A glutamate flanked by aromatic rings marks the binding site on the target, a DUF2769 domain-containing protein from Methanocella. The binder is a nanobody, numbered sequentially along its chain and not by an antibody scheme.

Target sequence: MDKFDRTVKELKRLEPQDKARKVQRYLVKCQCPSCPSYTDCAKSDNEGIFCLMGNSFRCINEIKGCNCPACPVESELSMKDDMYCMKGSEFENRYFNNLR

Starting nanobody: EVQLVESGGGLVQPGGSLRLSCAASGFDFEYHIMSWVRQAPGKGLEWVATIGNFLEYTYYVDSVKGRFTISRDNAKKSLYLQMNSLRAEDTAVYYCARLEYPSLRHYDPANYDHRGQGTLVTVSS

Co-folded model of the target and the binder:
Amino acid sequence: MDKFDRTVKELKRLEPQDKARKVQRYLVKCQCPSCPSYTDCAKSDNEGIFCLMGNSFRCINEIKGCNCPACPVESELSMKDDMYCMKGSEFENRYFNNLR
Amino acid sequence: EVQLVESGGGLVQPGGSLRLSCAASGFDFEYHIMSWVRQAPGKGLEWVATIGNFLEYTYYVDSVKGRFTISRDNAKKSLYLQMNSLRAEDTAVYYCARLEYPSLRHYDPANYDHRGQGTLVTVSS
Repeated sequence: MDKFDRTVKELKRLEPQDKARKVQRYLVKCQCPSCPSYTDCAKSDNEGIFCLMGNSFRCINEIKGCNCPACPVESELSMKDDMYCMKGSEFENRYFNNLR
Repeated sequence: EVQLVESGGGLVQPGGSLRLSCAASGFDFEYHIMSWVRQAPGKGLEWVATIGNFLEYTYYVDSVKGRFTISRDNAKKSLYLQMNSLRAEDTAVYYCARLEYPSLRHYDPANYDHRGQGTLVTVSS
């Protein structure tokens, strides 16, 4: 069980106010809005933090670069994948990759 | 076997409300992105709303924003759609739907690998 797994368990136990506060701390560090693949559409829809939220709903359809390897959120949570905006969240990908 | 069973449909007047429910079984419900899609008489499937699995983000088609609320209860393996201020154009069979894989687009009904048999909502004077 790594840092990500422990963080997920912690977030699931938190009261809504405390969960929101912790997620907000990750949002402050999030590099998605400055990523080359981030679009004006994504900004208008307030999309972001795809590693925790899941892939872009509709606004990011191609990769023009990826900030995930240099992202403080990824290193803090011991995540090593990239392109979450297209692939889905770390939570989802760990489950679905383990099925295979 | 994966099963999705919708309920809560019926006949309602314009401006009325309904709450749809979906009971899920046969899979790890809490790991899947879930949606409601609908099919009006003689029309194709239309995506209505999506709810995420972990942080439970929500998305809605523009025509239902502010009127419909999607929610889930992972302990009960259930998905819900609260529909308020119903309009005649909301008349459709509503399906609970499971996104096949997280990288797929939520708004494309073709990306859902399982749907229930549906529940009919009729909005009529």

That glutamate is the target's Glu92, and its aromatic neighbours are Phe91, Tyr95 and Phe96. The nanobody's CDR1 loop lies against this group, CDR2 reaches a hydrophobic patch including target Val8, Leu11, Leu52 and Met53, and CDR3 meets a target loop carrying Asn55, Phe57 and Arg58. Every mutation is made in the binder, on the current lead, meaning the best design so far. All structures and outcomes are computed, and none has been tested experimentally.

## Trial 1

Problem: Does Asn53Trp, in CDR2, leave affinity intact?

Solution: No, predicted affinity drops sharply. Asn53 rests against target Phe91 and Glu92 and hydrogen bonds to the glutamate. With tryptophan, no reliable bound arrangement emerges, perhaps because the large ring lacks room. The starting design remains the current lead.

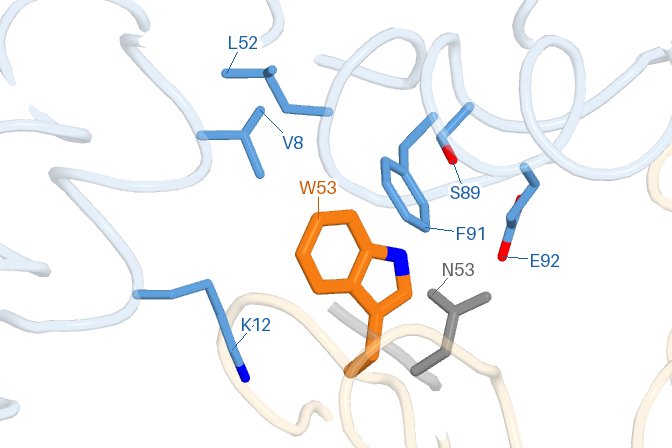
Asn53Trp is shown with the old side chain in gray, the new one in orange, and target residues including Phe91 and Glu92 in blue. Throughout, dashed lines are the polar contacts of just the one model drawn; the description keeps to bonds found in a majority of the models.

## Trial 2

Problem: Would Tyr31Thr in CDR1, with Phe54Tyr and Tyr57Phe in CDR2, hurt binding?

Solution: Yes, they are predicted to hurt badly. In the current lead, Tyr31 lies against target Phe91 and Tyr95, Phe54 against target Val8, Leu11 and Phe91, and Tyr57 against target Met53. The variant cannot be placed with confidence. Losing a ring at 31 or bringing a hydroxyl into the hydrophobic patch could be responsible.

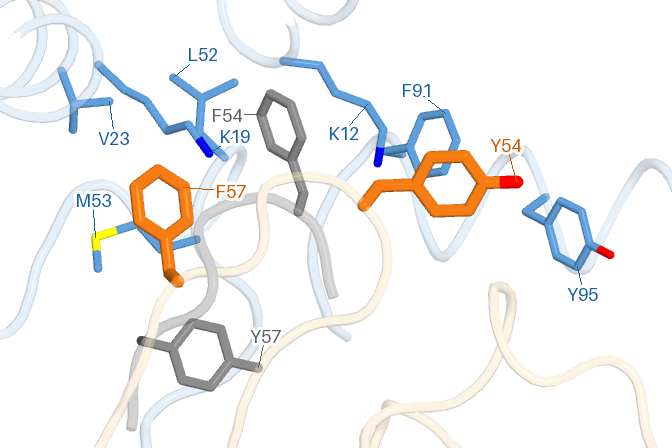
Phe54Tyr and Tyr57Phe appear with target Leu52, Met53 and Phe91.

## Trial 3

Problem: Can you tell whether His32Tyr in CDR1, with Tyr101His and Arg105Ser in CDR3, compromises binding?

Solution: The combination strengthens predicted binding, and all three mutations enter the current lead. Tyr32 keeps the histidine's contact with target Phe96 and also reaches Tyr95. Binder His101 still meets Phe96, while position 105 only grazes the target either way. Broader aromatic packing is a plausible cause, though no mutation is isolated.

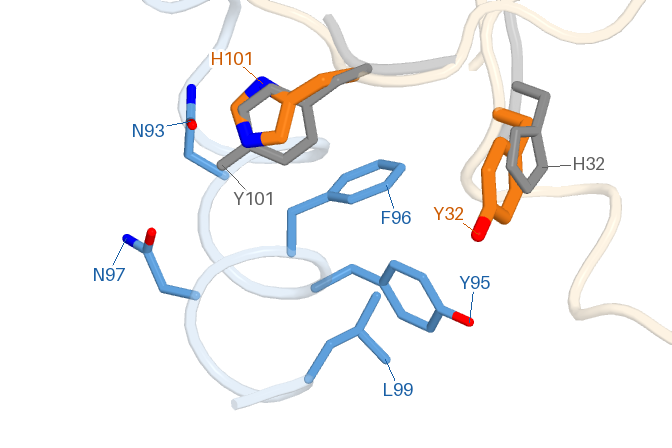
Tyr101His and His32Tyr are shown near target Tyr95 and Phe96.

## Trial 4

Problem: Where does the variant with Asn53Asp and His101Tyr land relative to the current lead?

Solution: On par in the predictions, so neither is kept. Asp53 preserves the asparagine's packing but replaces its hydrogen bond to target Glu92 with a close approach of like charges. Tyr101 adds contact with target Glu92 and a hydrogen bond to Asn93, while binder Tyr32 loses target Tyr95. Gains and losses may cancel.

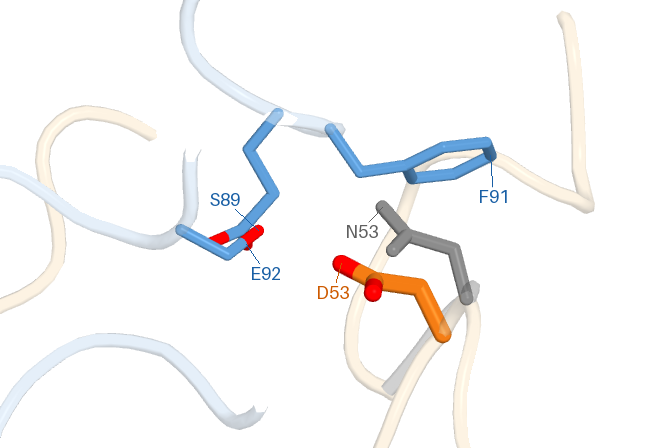
Asn53Asp is shown beside target Ser89, Phe91 and Glu92.

## Trial 5

Problem: Do Phe54Ile and the CDR3 mutations Leu104Lys and Ser105Phe leave affinity intact?

Solution: Yes, modelled affinity is about the same, and the current lead stays. Ile54 holds target Val8 and Phe91 but loses Leu11 and Leu52, while binder Phe105 gains target Asn61. Position 104 still bonds to target Asn55 through its backbone, which lysine supplies just as leucine does.

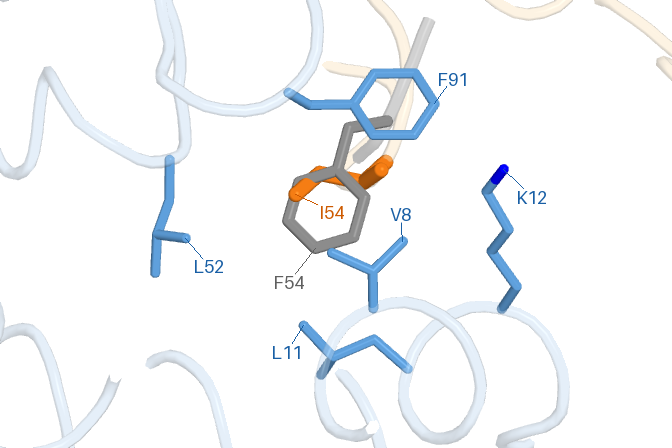
Phe54Ile appears among target Val8, Leu11, Leu52 and Phe91.

## Trial 6

Problem: Would Phe54Leu hurt how the nanobody sticks to the target?

Solution: No, it is predicted to help, and it joins the current lead. Leu54 gives up target Leu52 but keeps Val8, Leu11 and Phe91. Its backbone gains a hydrogen bond to target Lys19, which binder Leu55 now also touches. A smaller, flexible hydrophobic side chain may let the loop settle more comfortably.

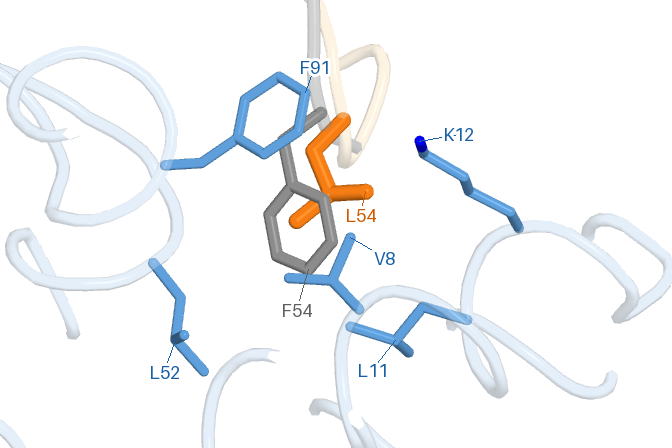
Phe54Leu appears among target Val8, Leu11, Leu52 and Phe91.

## Trial 7

Problem: Does His106Gly, in CDR3, compromise binding?

Solution: No, predicted binding is intact, though the mutation is not kept. Glycine loses the histidine's hydrogen bond to target Asn55 and most of its contact with Phe57. Binder Thr50 now meets that ring, which may compensate.

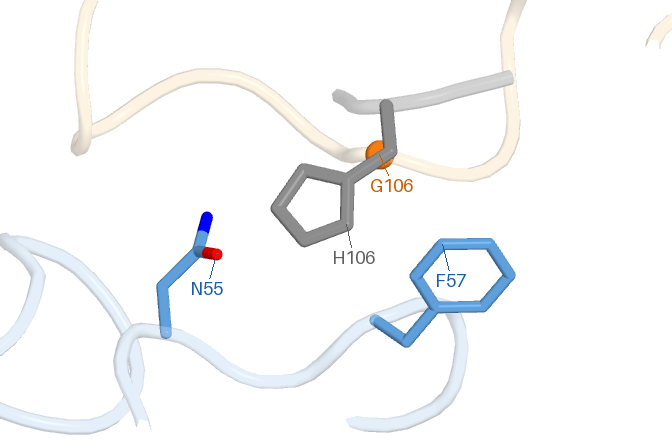
His106Gly is shown with target Asn55 and Phe57.

## Trial 8

Problem: Where does Ile33Thr, in CDR1, land relative to the current lead?

Solution: It is computed to be level, and isoleucine stays. Packing against target Glu92 gives way to a hydrogen bond with it, and binder Leu55 loses touch with target Lys19. Glutamate offers both a carbon stem and a polar tip, so either partner may suit it.

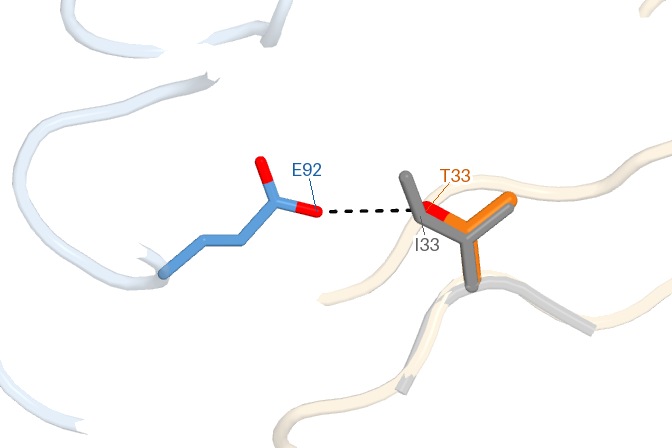
Ile33Thr is shown beside target Glu92.

## Trial 9

Problem: Do Tyr31Leu, Tyr59Asp and Pro102Thr, one in each CDR, leave affinity intact?

Solution: No, predicted affinity falls steeply, and no dependable complex emerges. The mutations remove the rings that meet target Phe91, Tyr95 and Phe57. They also replace a proline that rests on target Glu92 and Phe96 and bonds through its backbone to Asn55. Any of these losses could matter.

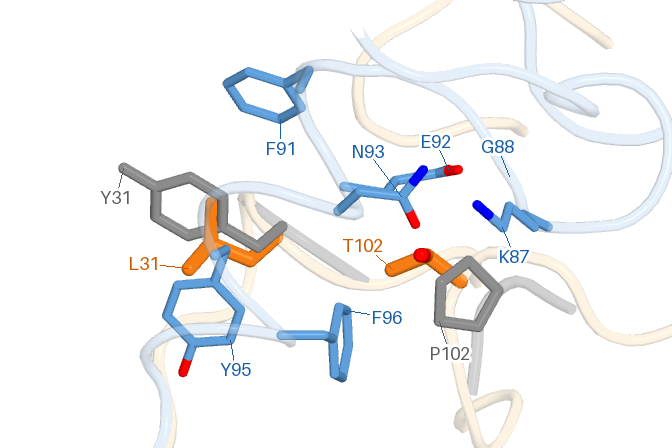
Pro102Thr and Tyr31Leu, laid onto the earlier design's pose, appear near target Phe91, Glu92, Tyr95 and Phe96.

## Trial 10

Problem: Would Asn53Arg hurt the nanobody's hold on the target?

Solution: Yes, the predicted harm is large. Arg53 forms a salt bridge with target Glu92 and a hydrogen bond to Ser89, but binder Ile33 and Leu55 lose their contacts with target Glu92 and Lys19, respectively. As with tryptophan, size may be the trouble, outweighing an attractive charge pair.

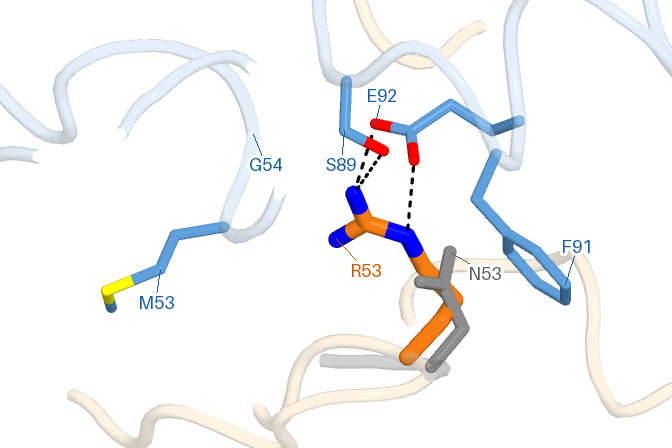
Asn53Arg is shown with target Ser89, Phe91 and Glu92.

## Trial 11

Problem: Can you tell whether Tyr107Trp, in CDR3, compromises binding?

Solution: Binding is expected to remain intact. Either aromatic side chain lies against target Phe57 and Arg58, so the larger ring seems to add nothing. Tyrosine stays.

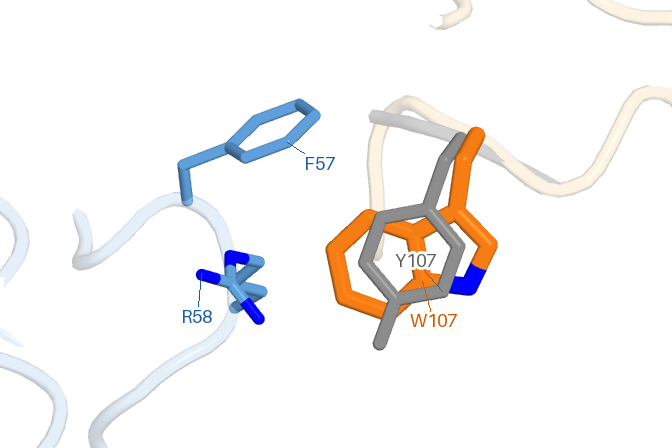
Tyr107Trp appears beside target Phe57 and Arg58.

## Trial 12

Problem: Where does the variant with Tyr31Glu and Ile33Thr land relative to the current lead?

Solution: Below it, by prediction. Glu31 still touches target Phe91 and Tyr95, and Thr33 again bonds to target Glu92, but binder Glu30 loses its salt bridge to target Lys12. Since Ile33Thr alone makes little difference, Tyr31Glu is the likelier cause. Another negative charge next to Glu30 may unsettle the loop.

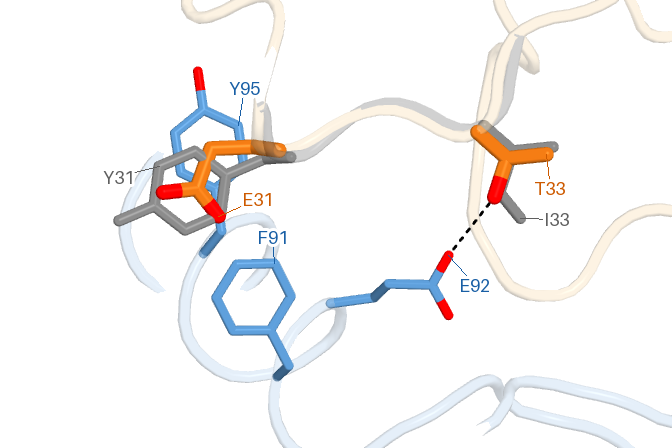
Tyr31Glu and Ile33Thr are shown with target Phe91, Glu92 and Tyr95.

## Trial 13

Problem: Do Leu54Thr, Tyr57Asn and Pro102Lys leave affinity intact?

Solution: No, computed affinity drops greatly. Thr54 hydrogen bonds to target Lys12, Leu52 and Ser89, and Asn57 to the backbone of target Met53. However, position 54 loses target Leu11 and Lys19, binder Lys102 hardly reaches the surface the proline covers, and the Glu30 salt bridge disappears. New hydrogen bonds compete with water and may not repay the lost packing.

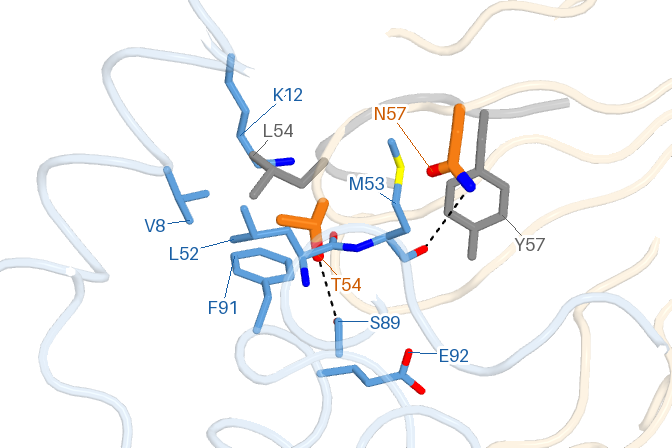
Leu54Thr and Tyr57Asn appear with target Lys12, Leu52, Met53 and Ser89.

## Trial 14

Problem: Would Tyr31Glu, His106Tyr and Tyr107Gly together hurt binding?

Solution: Yes, they are predicted to hurt severely. Tyr106 hydrogen bonds to target Asn55 and touches Phe57, but Gly107 surrenders the tyrosine's hold on target Phe57 and Arg58. Glu31 keeps its position's packing, again with loss of the Glu30 salt bridge. Removing the ring at 107 may compound the suspected cost of Glu31.

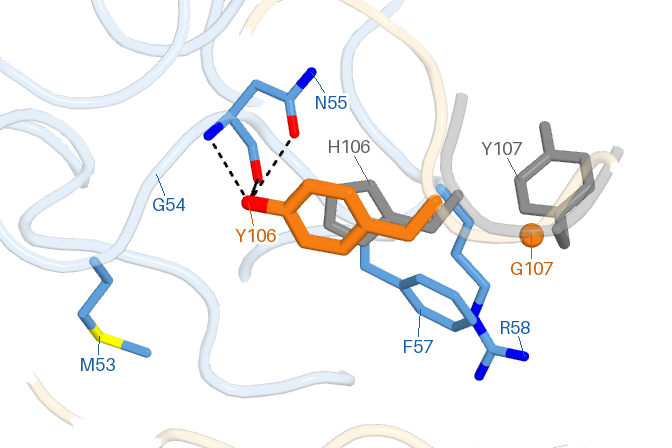
His106Tyr and Tyr107Gly are shown near target Asn55, Phe57 and Arg58.

## Trial 15

Problem: Does Leu54Val compromise binding?

Solution: Yes, modelled binding is weaker. Val54 still touches target Val8, Leu11 and Phe91, but its backbone bond to Lys19 is gone, as is the bridge from binder Glu30 to target Lys12. The shorter side chain may shift the loop to reach the same patch.

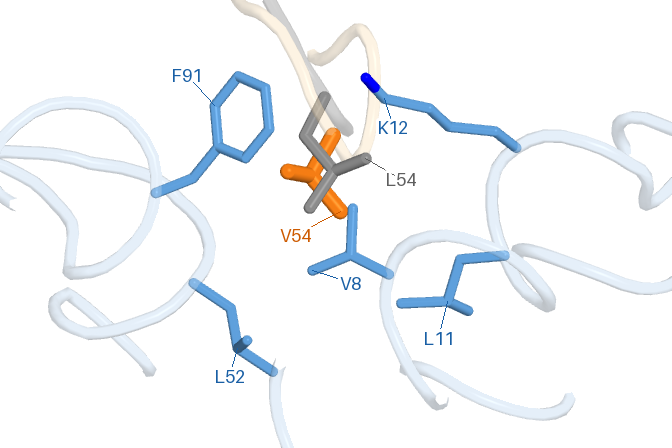
Leu54Val appears among target Val8, Leu11, Lys12 and Phe91.

## Trial 16

Problem: Where does Glu100Leu, in CDR3, land relative to the current lead?

Solution: On par in the predictions, and it is not adopted. Both side chains merely brush target Phe96, which probably explains why exchanging a charge for a hydrocarbon matters so little.

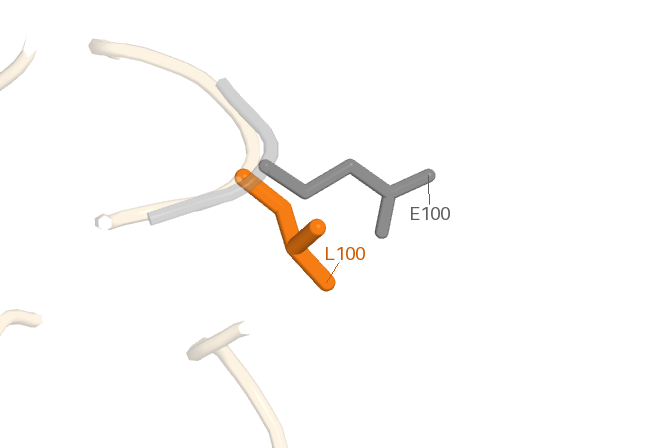
Glu100Leu is shown with no target residue near enough to draw.

## Trial 17

Problem: Do Tyr31Arg and Tyr57Pro leave affinity intact?

Solution: Predicted affinity actually increases, and both enter the current lead. Arg31 retains contact with target Phe91 and Tyr95 and adds a hydrogen bond to the Phe91 backbone, while Pro57 still meets target Met53. Binder Glu30 and Leu55 gain packing, although hydrogen bonds from binder Asp28 to target Tyr95 and from binder Leu54 to target Lys19 are lost. Arginine can lie along aromatic rings and proline may stiffen CDR2, but their contributions cannot be separated.

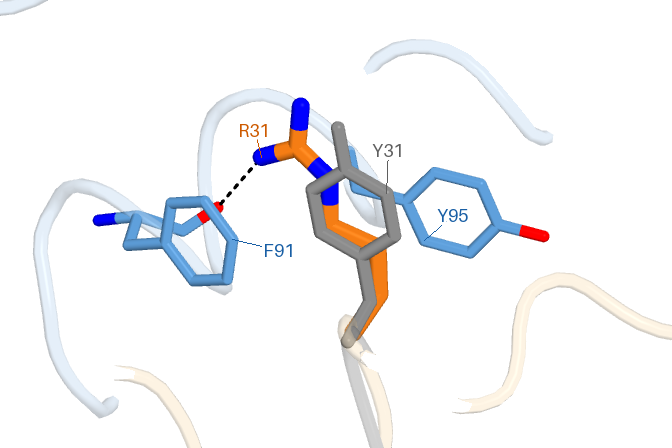
Tyr31Arg is shown beside target Phe91 and Tyr95.

## Trial 18

Problem: Would Asn53Glu hurt how the nanobody sticks?

Solution: Yes, a large loss is predicted. Glu53 still touches target Phe91 and Glu92, but brings a negative charge close to Glu92 in place of a hydrogen bond. Aspartate is tolerated alongside His101Tyr, so extra length may matter as well as repulsion.

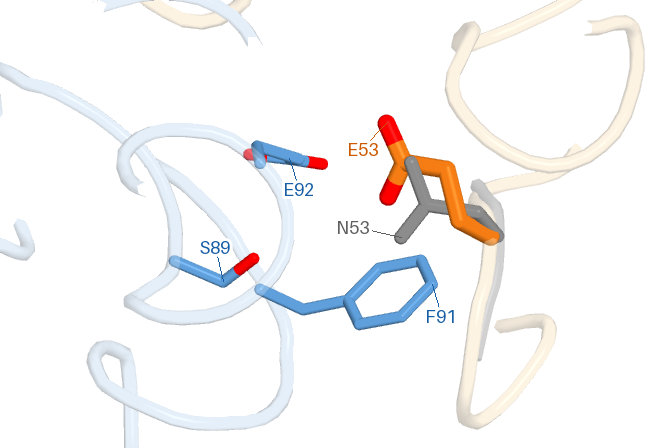
Asn53Glu appears with target Ser89, Phe91 and Glu92.

## Trial 19

Problem: Can you tell whether Pro102Leu compromises binding?

Solution: It does, heavily, according to the prediction. Leu102 touches target Lys87 and abandons the proline's packing against target Glu92 and Phe96, along with its backbone bond to Asn55. Binder Tyr32 and Leu55 lose contacts too. Proline's compact, rigid ring probably holds CDR3 in a shape that fits this surface.

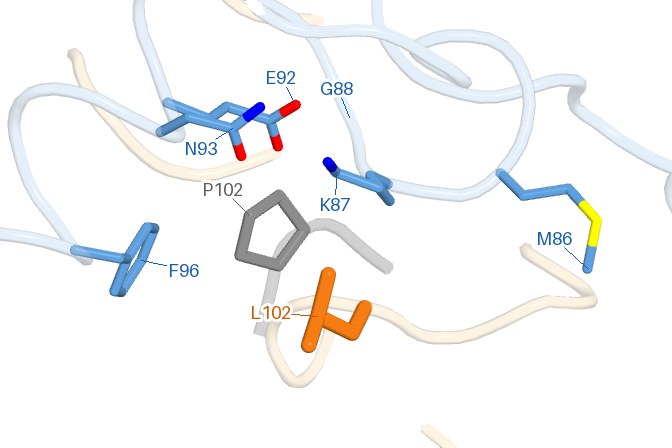
Pro102Leu is shown near target Lys87, Glu92 and Phe96.

## The resulting design

The best design overall comes from trial 17 and is predicted to bind far better than the start. It carries Tyr31Arg, His32Tyr, Phe54Leu, Tyr57Pro, Tyr101His and Arg105Ser, and its interface is modelled with confidence.

Final nanobody: EVQLVESGGGLVQPGGSLRLSCAASGFDFERYIMSWVRQAPGKGLEWVATIGNLLEPTYYVDSVKGRFTISRDNAKKSLYLQMNSLRAEDTAVYYCARLEHPSLSHYDPANYDHRGQGTLVTVSS

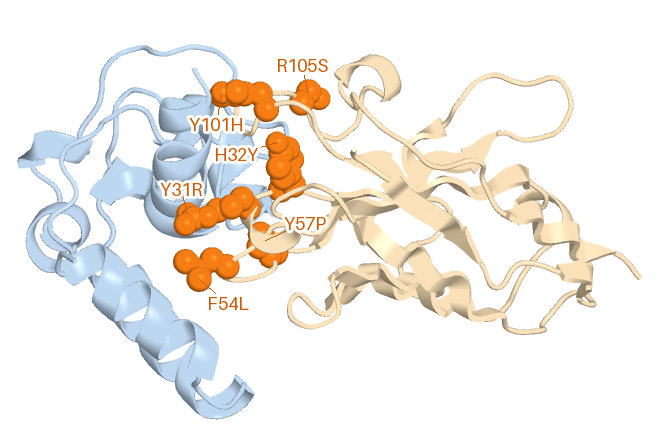
The whole final complex shows the target in pale blue, the binder in pale orange, and side chains that differ from the start as orange spheres.

## What this target wants

The predictions favor a close fit around target Glu92, with a small hydrogen-bonding asparagine at binder position 53 and proline at 102. For the hydrophobic patch around target Val8 and Leu11, they prefer leucine at 54 to either phenylalanine or valine. Each of these preferences rests on single mutations.

Against target Phe91, Tyr95 and Phe96, the favored designs offer broad, flat groups, arginine at 31 and tyrosine at 32, with proline at 57 against target Met53, though this evidence comes from combined mutations. Target Phe57 and Arg58 accept either tyrosine or tryptophan at 107. Binder positions 33, 100 and 106 tolerate the single substitutions tried.

The predictions argue against long or bulky side chains at 53 whatever their charge, against replacing Pro102, and probably against an acid at 31 or stripping the ring from 107. They also give little reason to add a salt bridge or hydrogen bond at the expense of the surrounding fit.